# A nanobody against ClgR: substitutions at the interface

The starting design was a 118-residue nanobody (VHH), modelled against a helical face of the transcriptional regulator ClgR. All structures and binding changes here came from a computational model assessing predicted interfaces, and none was measured.

Target sequence: MVLVRQEIGDVLRDFRLQKGRTLRQVASKASVALGYLSEVERGQKEASSEILASVAEALDTPISVIMHEVGDRIAVLEGLSTPSVPDSLPDDLVAEFDADMMVR

Starting nanobody: QVQLVETGGGLVQAGGSLRLSCATSGFTFRSNVAGWYRQAPGKERELVASIISTGYTNYADSVKGRFTISRDNAKNTISLEMNSLKPDDTAVYYCNIRIGGRGESDNWGQGTQVTVSS

Predicted complex (target, then binder):
Amino acid sequence: MVLVRQEIGDVLRDFRLQKGRTLRQVASKASVALGYLSEVERGQKEASSEILASVAEALDTPISVIMHEVGDRIAVLEGLSTPSVPDSLPDDLVAEFDADMMVR
Amino acid sequence: QVQLVETGGGLVQAGGSLRLSCATSGFTFRSNVAGWYRQAPGKERELVASIISTGYTNYADSVKGRFTISRDNAKNTISLEMNSLKPDDTAVYYCNIRIGGRGESDNWGQGTQVTVSS
């Protein structure tokens, strides 16, 4: 069972692409080998907590934001049903926390 | 072949609103980032807003609170709702899809002109 590392890899790649950065730029800033980060993004290696923190910092993205997005991907997979997305709590308060963290 | 077609541009008075739409096709990758960029004459193309496949958004500071990006994966569309438009928002707006993986690719639409008059 290795779904979690694949979803983590996908999320890291999404944020890297969103920031407009290359794999080499992120690997260099995080002080990890380019090939290692490539394998992490492809779900072929599990990043340690320290590596994950270093990559998140290199992406200027809090780990909590990354893990929330990982959770969202996993929740979809566990539900197997996409048409009935429940309303979250009606609140921008969660989004405001995330946005405030990203600004910093 | 990835195809991106923008619509919804035009001329609008300052303070007004526009909604841009981007019809997307030709990709099925599980990991992609959609975005809107703009380029004013004599300036570099700049990010306006982006949204990852699960819905996490990012905005340029200059448009926060005024613009909203959204995506509808069932209809293969990416939208940019622009409110409280200013003359400085005048630019050609481009839809963009970045697809990850081994052959990472960056895909652009043809652009749609937005002109905000005072």

Residues are numbered sequentially along each chain, without an antibody numbering scheme.

In the binder's CDR2, Ile52 lay against target Asp14, Phe15, Gln18 and Glu69, and Tyr56 against Phe15, Val65 and Glu69. Around them, binder Ser50, Ser53 and Thr54 made hydrogen bonds, and Asn58 touched target Gln18.

From CDR1, Arg30 formed salt bridges with target Glu7 and Asp10, Ser31 hydrogen-bonded to Asp14, and Val33 rested on Asp14, Leu17 and Gln18. From CDR3, Arg98 met target Leu17 and Glu104 paired with Arg16. Like charges also sat close together: binder Arg30 near target Arg73, and binder Glu104 near target Glu41.

## Round 1: p.Gly101Ala

The p.Gly101Ala variant was predicted to leave the binder less able to bind ClgR than the starting design. Gly101, in CDR3, only grazed target Arg13, and the variant could not be placed reliably. Glycine allows backbone shapes that alanine disfavors, so the loop may have needed that freedom.

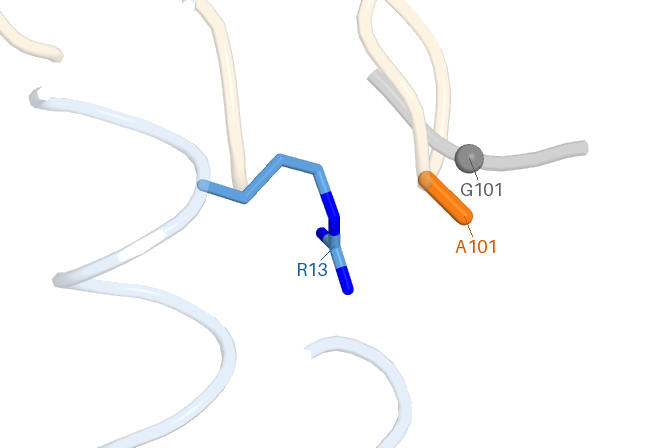
The p.Gly101Ala variant laid onto the earlier pose near target Arg13, with the old side chain gray, the new one orange and target residues blue. Dashes in these pictures mark polar contacts in a single prediction; only those that persist from model to model count as bonds in the text.

## Round 2: p.Thr54Ser

The p.Thr54Ser variant was expected to bind less tightly than the current lead, still the starting design. Thr54 hydrogen-bonded to target Glu69 and leaned on Arg73. Serine keeps the hydroxyl and drops a methyl group, but no dependable pose emerged to show what became of those contacts.

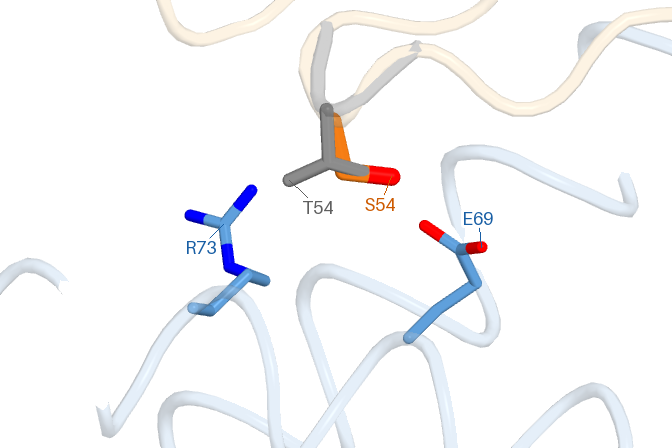
The p.Thr54Ser variant laid onto the earlier pose, with target Glu69 and Arg73.

## Round 3: p.Ile52His

The modelled effect of p.Ile52His on binding was negative. Ile52 sat centrally, among target Asp14, Phe15, Gln18 and Glu69, and with histidine the binder's placement became uncertain. A flat, polar ring plausibly fitted this space less well than a branched aliphatic side chain.

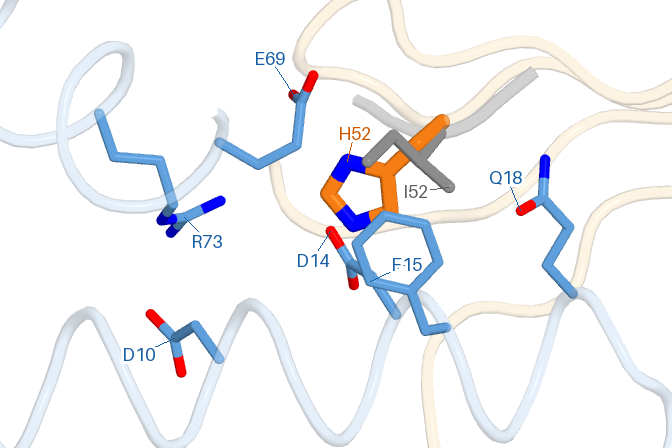
The p.Ile52His variant laid onto the earlier pose, with target Asp14, Phe15, Gln18, Glu69 and their neighbors.

## Round 4: p.Ile99Val

With p.Ile99Val in place, the binder was predicted to bind more loosely. Ile99, in CDR3, had only marginal contact with target Leu17, and the shorter valine gave no trustworthy pose. So little contact did not explain the loss, and the starting design remained the current lead.

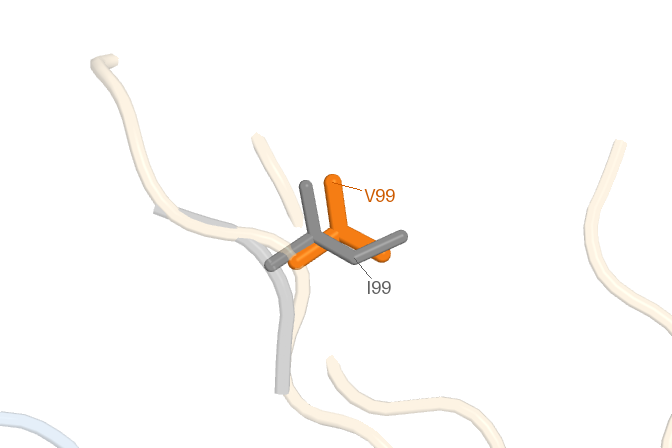
The p.Ile99Val variant laid onto the earlier pose, with no target residue near enough to draw.

## Round 5: p.Arg98Lys

The p.Arg98Lys variant was predicted to leave the binder better able to bind. Arg98 had rested against target Leu17 and hydrogen-bonded to its backbone. Lysine kept the packing and the positive charge but lost that bond. The pose shifted, and binder Arg30 gained a hydrogen bond from its backbone to target Arg73. The slimmer side chain may have let the binder settle differently. This variant became the current lead.

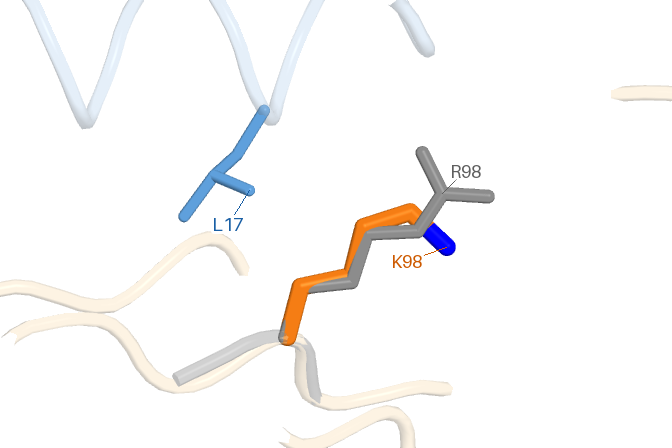
The p.Arg98Lys substitution beside target Leu17, with the old binder laid onto the new pose.

## Round 6: p.Thr54Ser

Made on the Lys98 background, the p.Thr54Ser variant was expected to bind less tightly than the current lead. Serine still hydrogen-bonded to target Glu69 but no longer touched Arg73. The pose shifted, and the binder lost the bonds from its Arg30 backbone to Arg73 and from Ser53 to Asp14. Those neighboring losses may have mattered more than the methyl group itself.

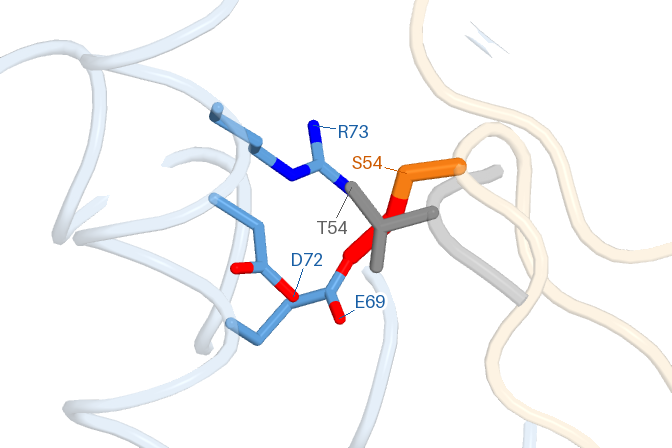
The p.Thr54Ser substitution with target Glu69, Asp72 and Arg73.

## Round 7: p.Thr28Ile

The computed effect of p.Thr28Ile on binding was strongly negative. Thr28, in CDR1, had no consistent contact with the target, yet replacing its hydroxyl with hydrocarbon left the binder without a credible placement. The contacts offered no explanation.

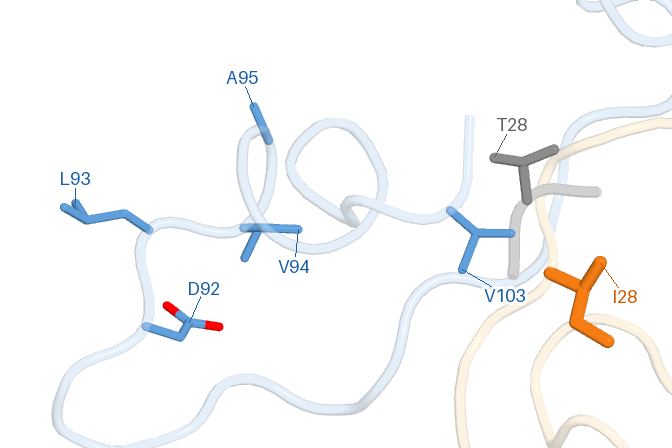
The p.Thr28Ile substitution with target Asp92, Leu93, Val94, Ala95 and Val103.

## Round 8: p.Ser50Asn

Once p.Ser50Asn was introduced, the binder was predicted to bind more tightly. Ser50, at the start of CDR2, had hydrogen-bonded to target Gln18 through both its side chain and its backbone. Asparagine bonded to the side chain and backbone of Gln18 and also packed against it. Its longer reach and its amide, which can both donate and accept hydrogen bonds, probably suited the glutamine. The current lead now carried p.Ser50Asn + p.Arg98Lys.

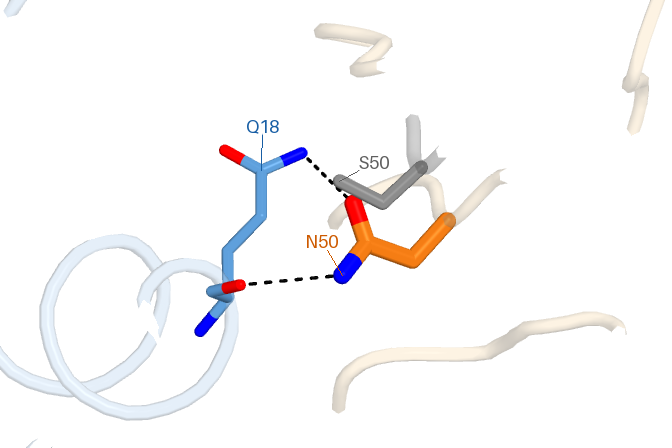
The p.Ser50Asn substitution beside target Gln18.

## Round 9: p.Ile51Leu

The p.Ile51Leu variant was predicted to leave the binder about as able to bind as before. Either isomer only brushed target Gln18. Nearby, binder Ser53 exchanged its hydrogen bond to Arg73 for one from its backbone to Asp14, apparently an even trade. The current lead kept Ile51.

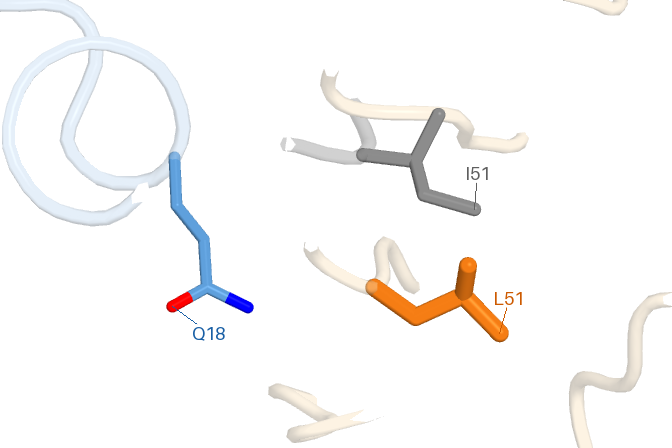
The p.Ile51Leu substitution near target Gln18.

## Round 10: p.Thr54Ser

With Asn50 and Lys98 both present, the p.Thr54Ser variant was expected to bind more tightly than the current lead. Serine kept the hydrogen bond to target Glu69 and packed against that residue instead of Arg73. Binder Ser53 again traded its bond to Arg73 for a backbone bond to Asp14, though that trade had brought no gain in round 9.

This substitution had fared worse in rounds 2 and 6, so its value may have depended on Asn50, or partly reflected variation between predictions. The current lead became p.Ser50Asn + p.Thr54Ser + p.Arg98Lys.

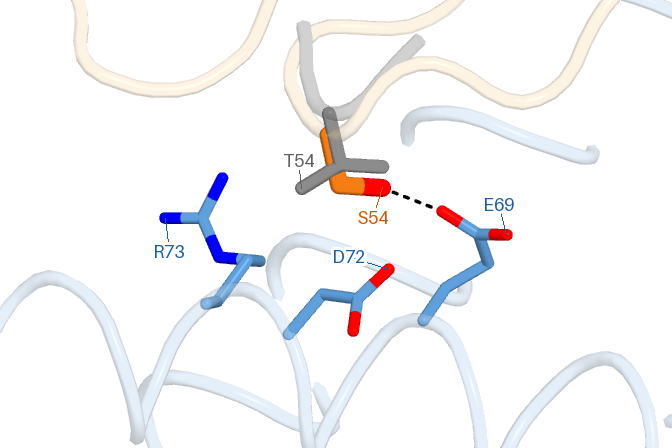
The p.Thr54Ser substitution alongside target Glu69, Asp72 and Arg73.

## Round 11: p.Ser31Trp

The modelled effect of p.Ser31Trp on binding was sharply negative. Ser31 had nestled against target Asp10 and hydrogen-bonded to Asp14. Tryptophan lay against Arg73 and Val76 instead, and the pose shifted. Binder Arg30 lost its packing and salt bridge with Asp10, along with its backbone bond to Arg73. The indole was probably too bulky for the serine's place.

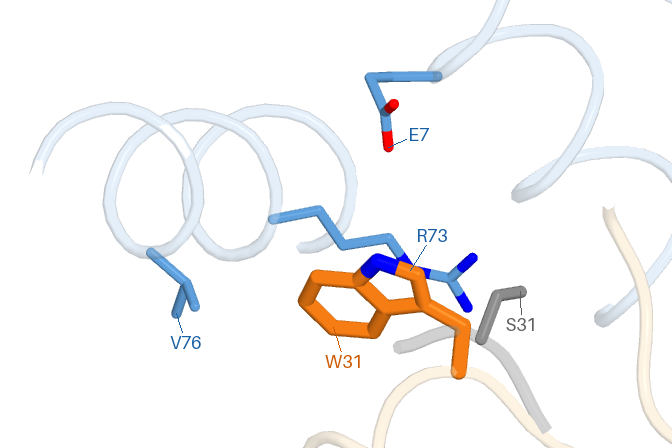
The p.Ser31Trp substitution with target Glu7, Arg73 and Val76, with the old binder laid onto the new pose.

## Round 12: p.Ser31Glu

Carrying p.Ser31Glu, the binder was predicted to bind much more loosely. Glutamate touched target Asp10 and Arg13 and formed a salt bridge with the latter, but it brought negative charge close to Asp10 and gave up serine's bond to Asp14. Binder Arg30 lost its packing against Asp10 and its backbone bond to Arg73, and Asn32 lost a backbone bond to Asp14. Together with round 11, this suggested that the acidic patch preferred a small, neutral hydrogen-bond donor.

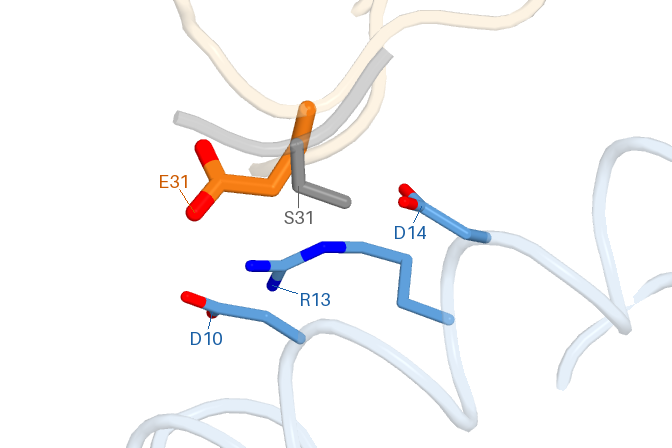
The p.Ser31Glu substitution with target Asp10, Arg13 and Asp14.

## Round 13: p.Tyr56Leu

The p.Tyr56Leu variant was predicted to leave the binder far less able to bind. Tyr56 had spanned target Phe15, Val65 and Glu69. Leucine reached only Phe15, although the bond from its backbone to Gln18 survived. In CDR1, Arg30 lost its backbone bond to target Arg73 and Ser31 its contact with Asp10. Easing the like-charge approach of Arg30 to Arg73 did not compensate. The ring's breadth probably helped seat the whole binder.

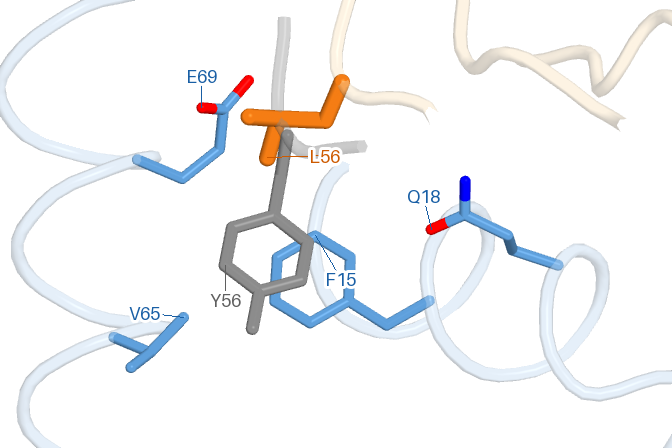
The p.Tyr56Leu substitution with target Phe15, Gln18, Val65 and Glu69.

## Round 14: p.Lys98Tyr

The p.Lys98Tyr variant was expected to bind far less tightly than the current lead. By now Lys98 only skimmed target Leu17, and tyrosine yielded no reliable pose. Arginine and lysine are both flexible and positive, so a rigid, neutral ring may have been a poor replacement, though the contacts did not show why.

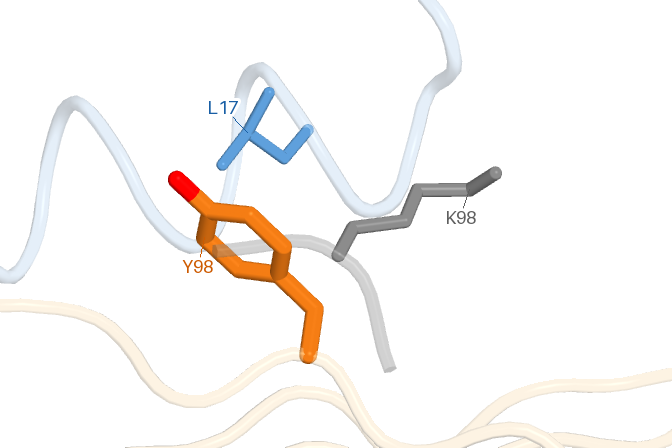
The p.Lys98Tyr substitution near target Leu17.

## Round 15: p.Ile52Phe

The computed effect of p.Ile52Phe on binding was strongly negative. Phenylalanine touched the same target residues as isoleucine (Asp14, Phe15, Gln18 and Glu69), but the binder adopted a different pose. Since a nonpolar ring also fared poorly, shape seemed a likelier problem at this position than histidine's polarity alone.

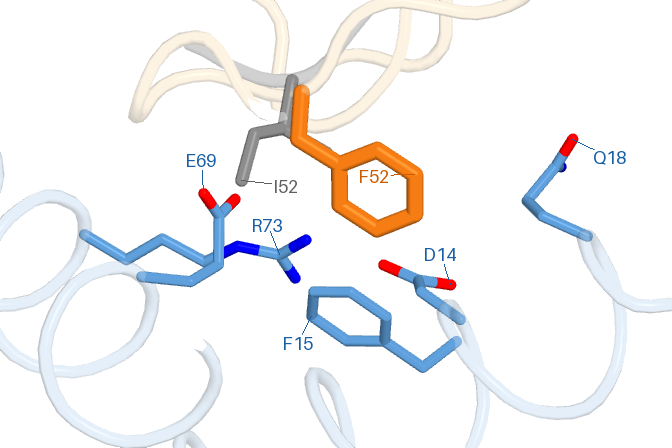
The p.Ile52Phe substitution with target Asp14, Phe15, Gln18, Glu69 and Arg73, with the old binder laid onto the new pose.

## Round 16: p.Tyr56Ile

Once p.Tyr56Ile was made, the binder was predicted to bind far more loosely. Isoleucine retained contact with target Phe15 and Glu69, and the backbone bond to Gln18, but missed Val65. The pose shifted, and CDR1 lost the same contacts as with leucine. Neither aliphatic replacement reached Val65, suggesting that hydrophobicity without tyrosine's length was insufficient.

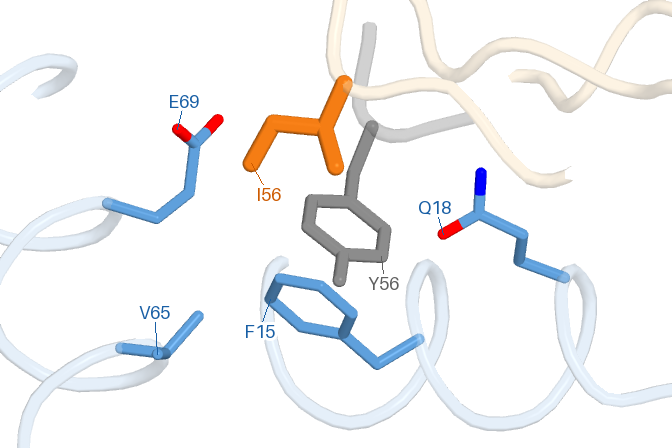
The p.Tyr56Ile substitution with target Phe15, Gln18, Val65 and Glu69.

## Round 17: p.Ile52Trp

The p.Ile52Trp variant was predicted to leave the binder much less able to bind. With tryptophan in place of the isoleucine that had fitted among target Asp14, Phe15, Gln18 and Glu69, no convincing pose was found. As with histidine and phenylalanine, the ring was probably too broad for the space.

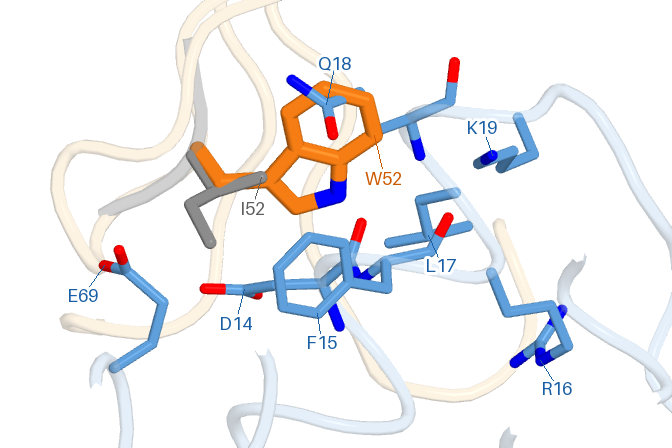
The p.Ile52Trp variant laid onto the earlier pose, with target Asp14 through Lys19 and Glu69.

## The final design: p.Ser50Asn + p.Thr54Ser + p.Arg98Lys

The best design overall was the lead from round 10. It was predicted to bind far better than the starting design, although confidence in its modelled interface was only moderate.

Final nanobody: QVQLVETGGGLVQAGGSLRLSCATSGFTFRSNVAGWYRQAPGKERELVANIISSGYTNYADSVKGRFTISRDNAKNTISLEMNSLKPDDTAVYYCNIKIGGRGESDNWGQGTQVTVSS

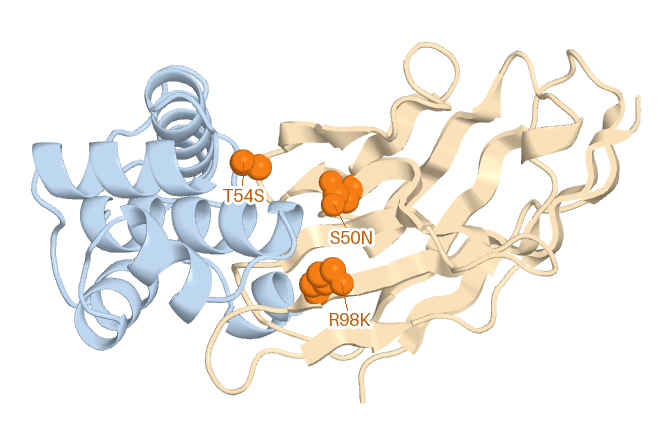
The whole final complex, with the target pale blue, the binder pale orange and the side chains of p.Ser50Asn + p.Thr54Ser + p.Arg98Lys as orange spheres.

## What ClgR wanted from a binder

The predictions favored an interface carried by CDR2 and CDR1. At its center, binder position 52 needed a compact aliphatic side chain, isoleucine, against target Asp14, Phe15, Gln18 and Glu69. Position 56 did best with tyrosine's long aromatic side chain, reaching across Phe15 to Val65 and Glu69.

Around that center, the models favored small, neutral polar residues on the binder: Asn50 for target Gln18, and Ser31 and Ser53 for Asp14. Position 54 offered a hydroxyl to Glu69, with serine preferred only once Asn50 and Lys98 were present. Lysine was the best residue tried at position 98, beside target Leu17. Binder Arg30 and Glu104 kept salt bridges to target Asp10 and Arg16, though neither was varied.

The predictions argued against rings at binder positions 52 and 98, shorter aliphatic residues at 56, and bulk or negative charge at 31. They also favored leaving Thr28, Ile99 and Gly101 alone, despite how little those residues touched the target.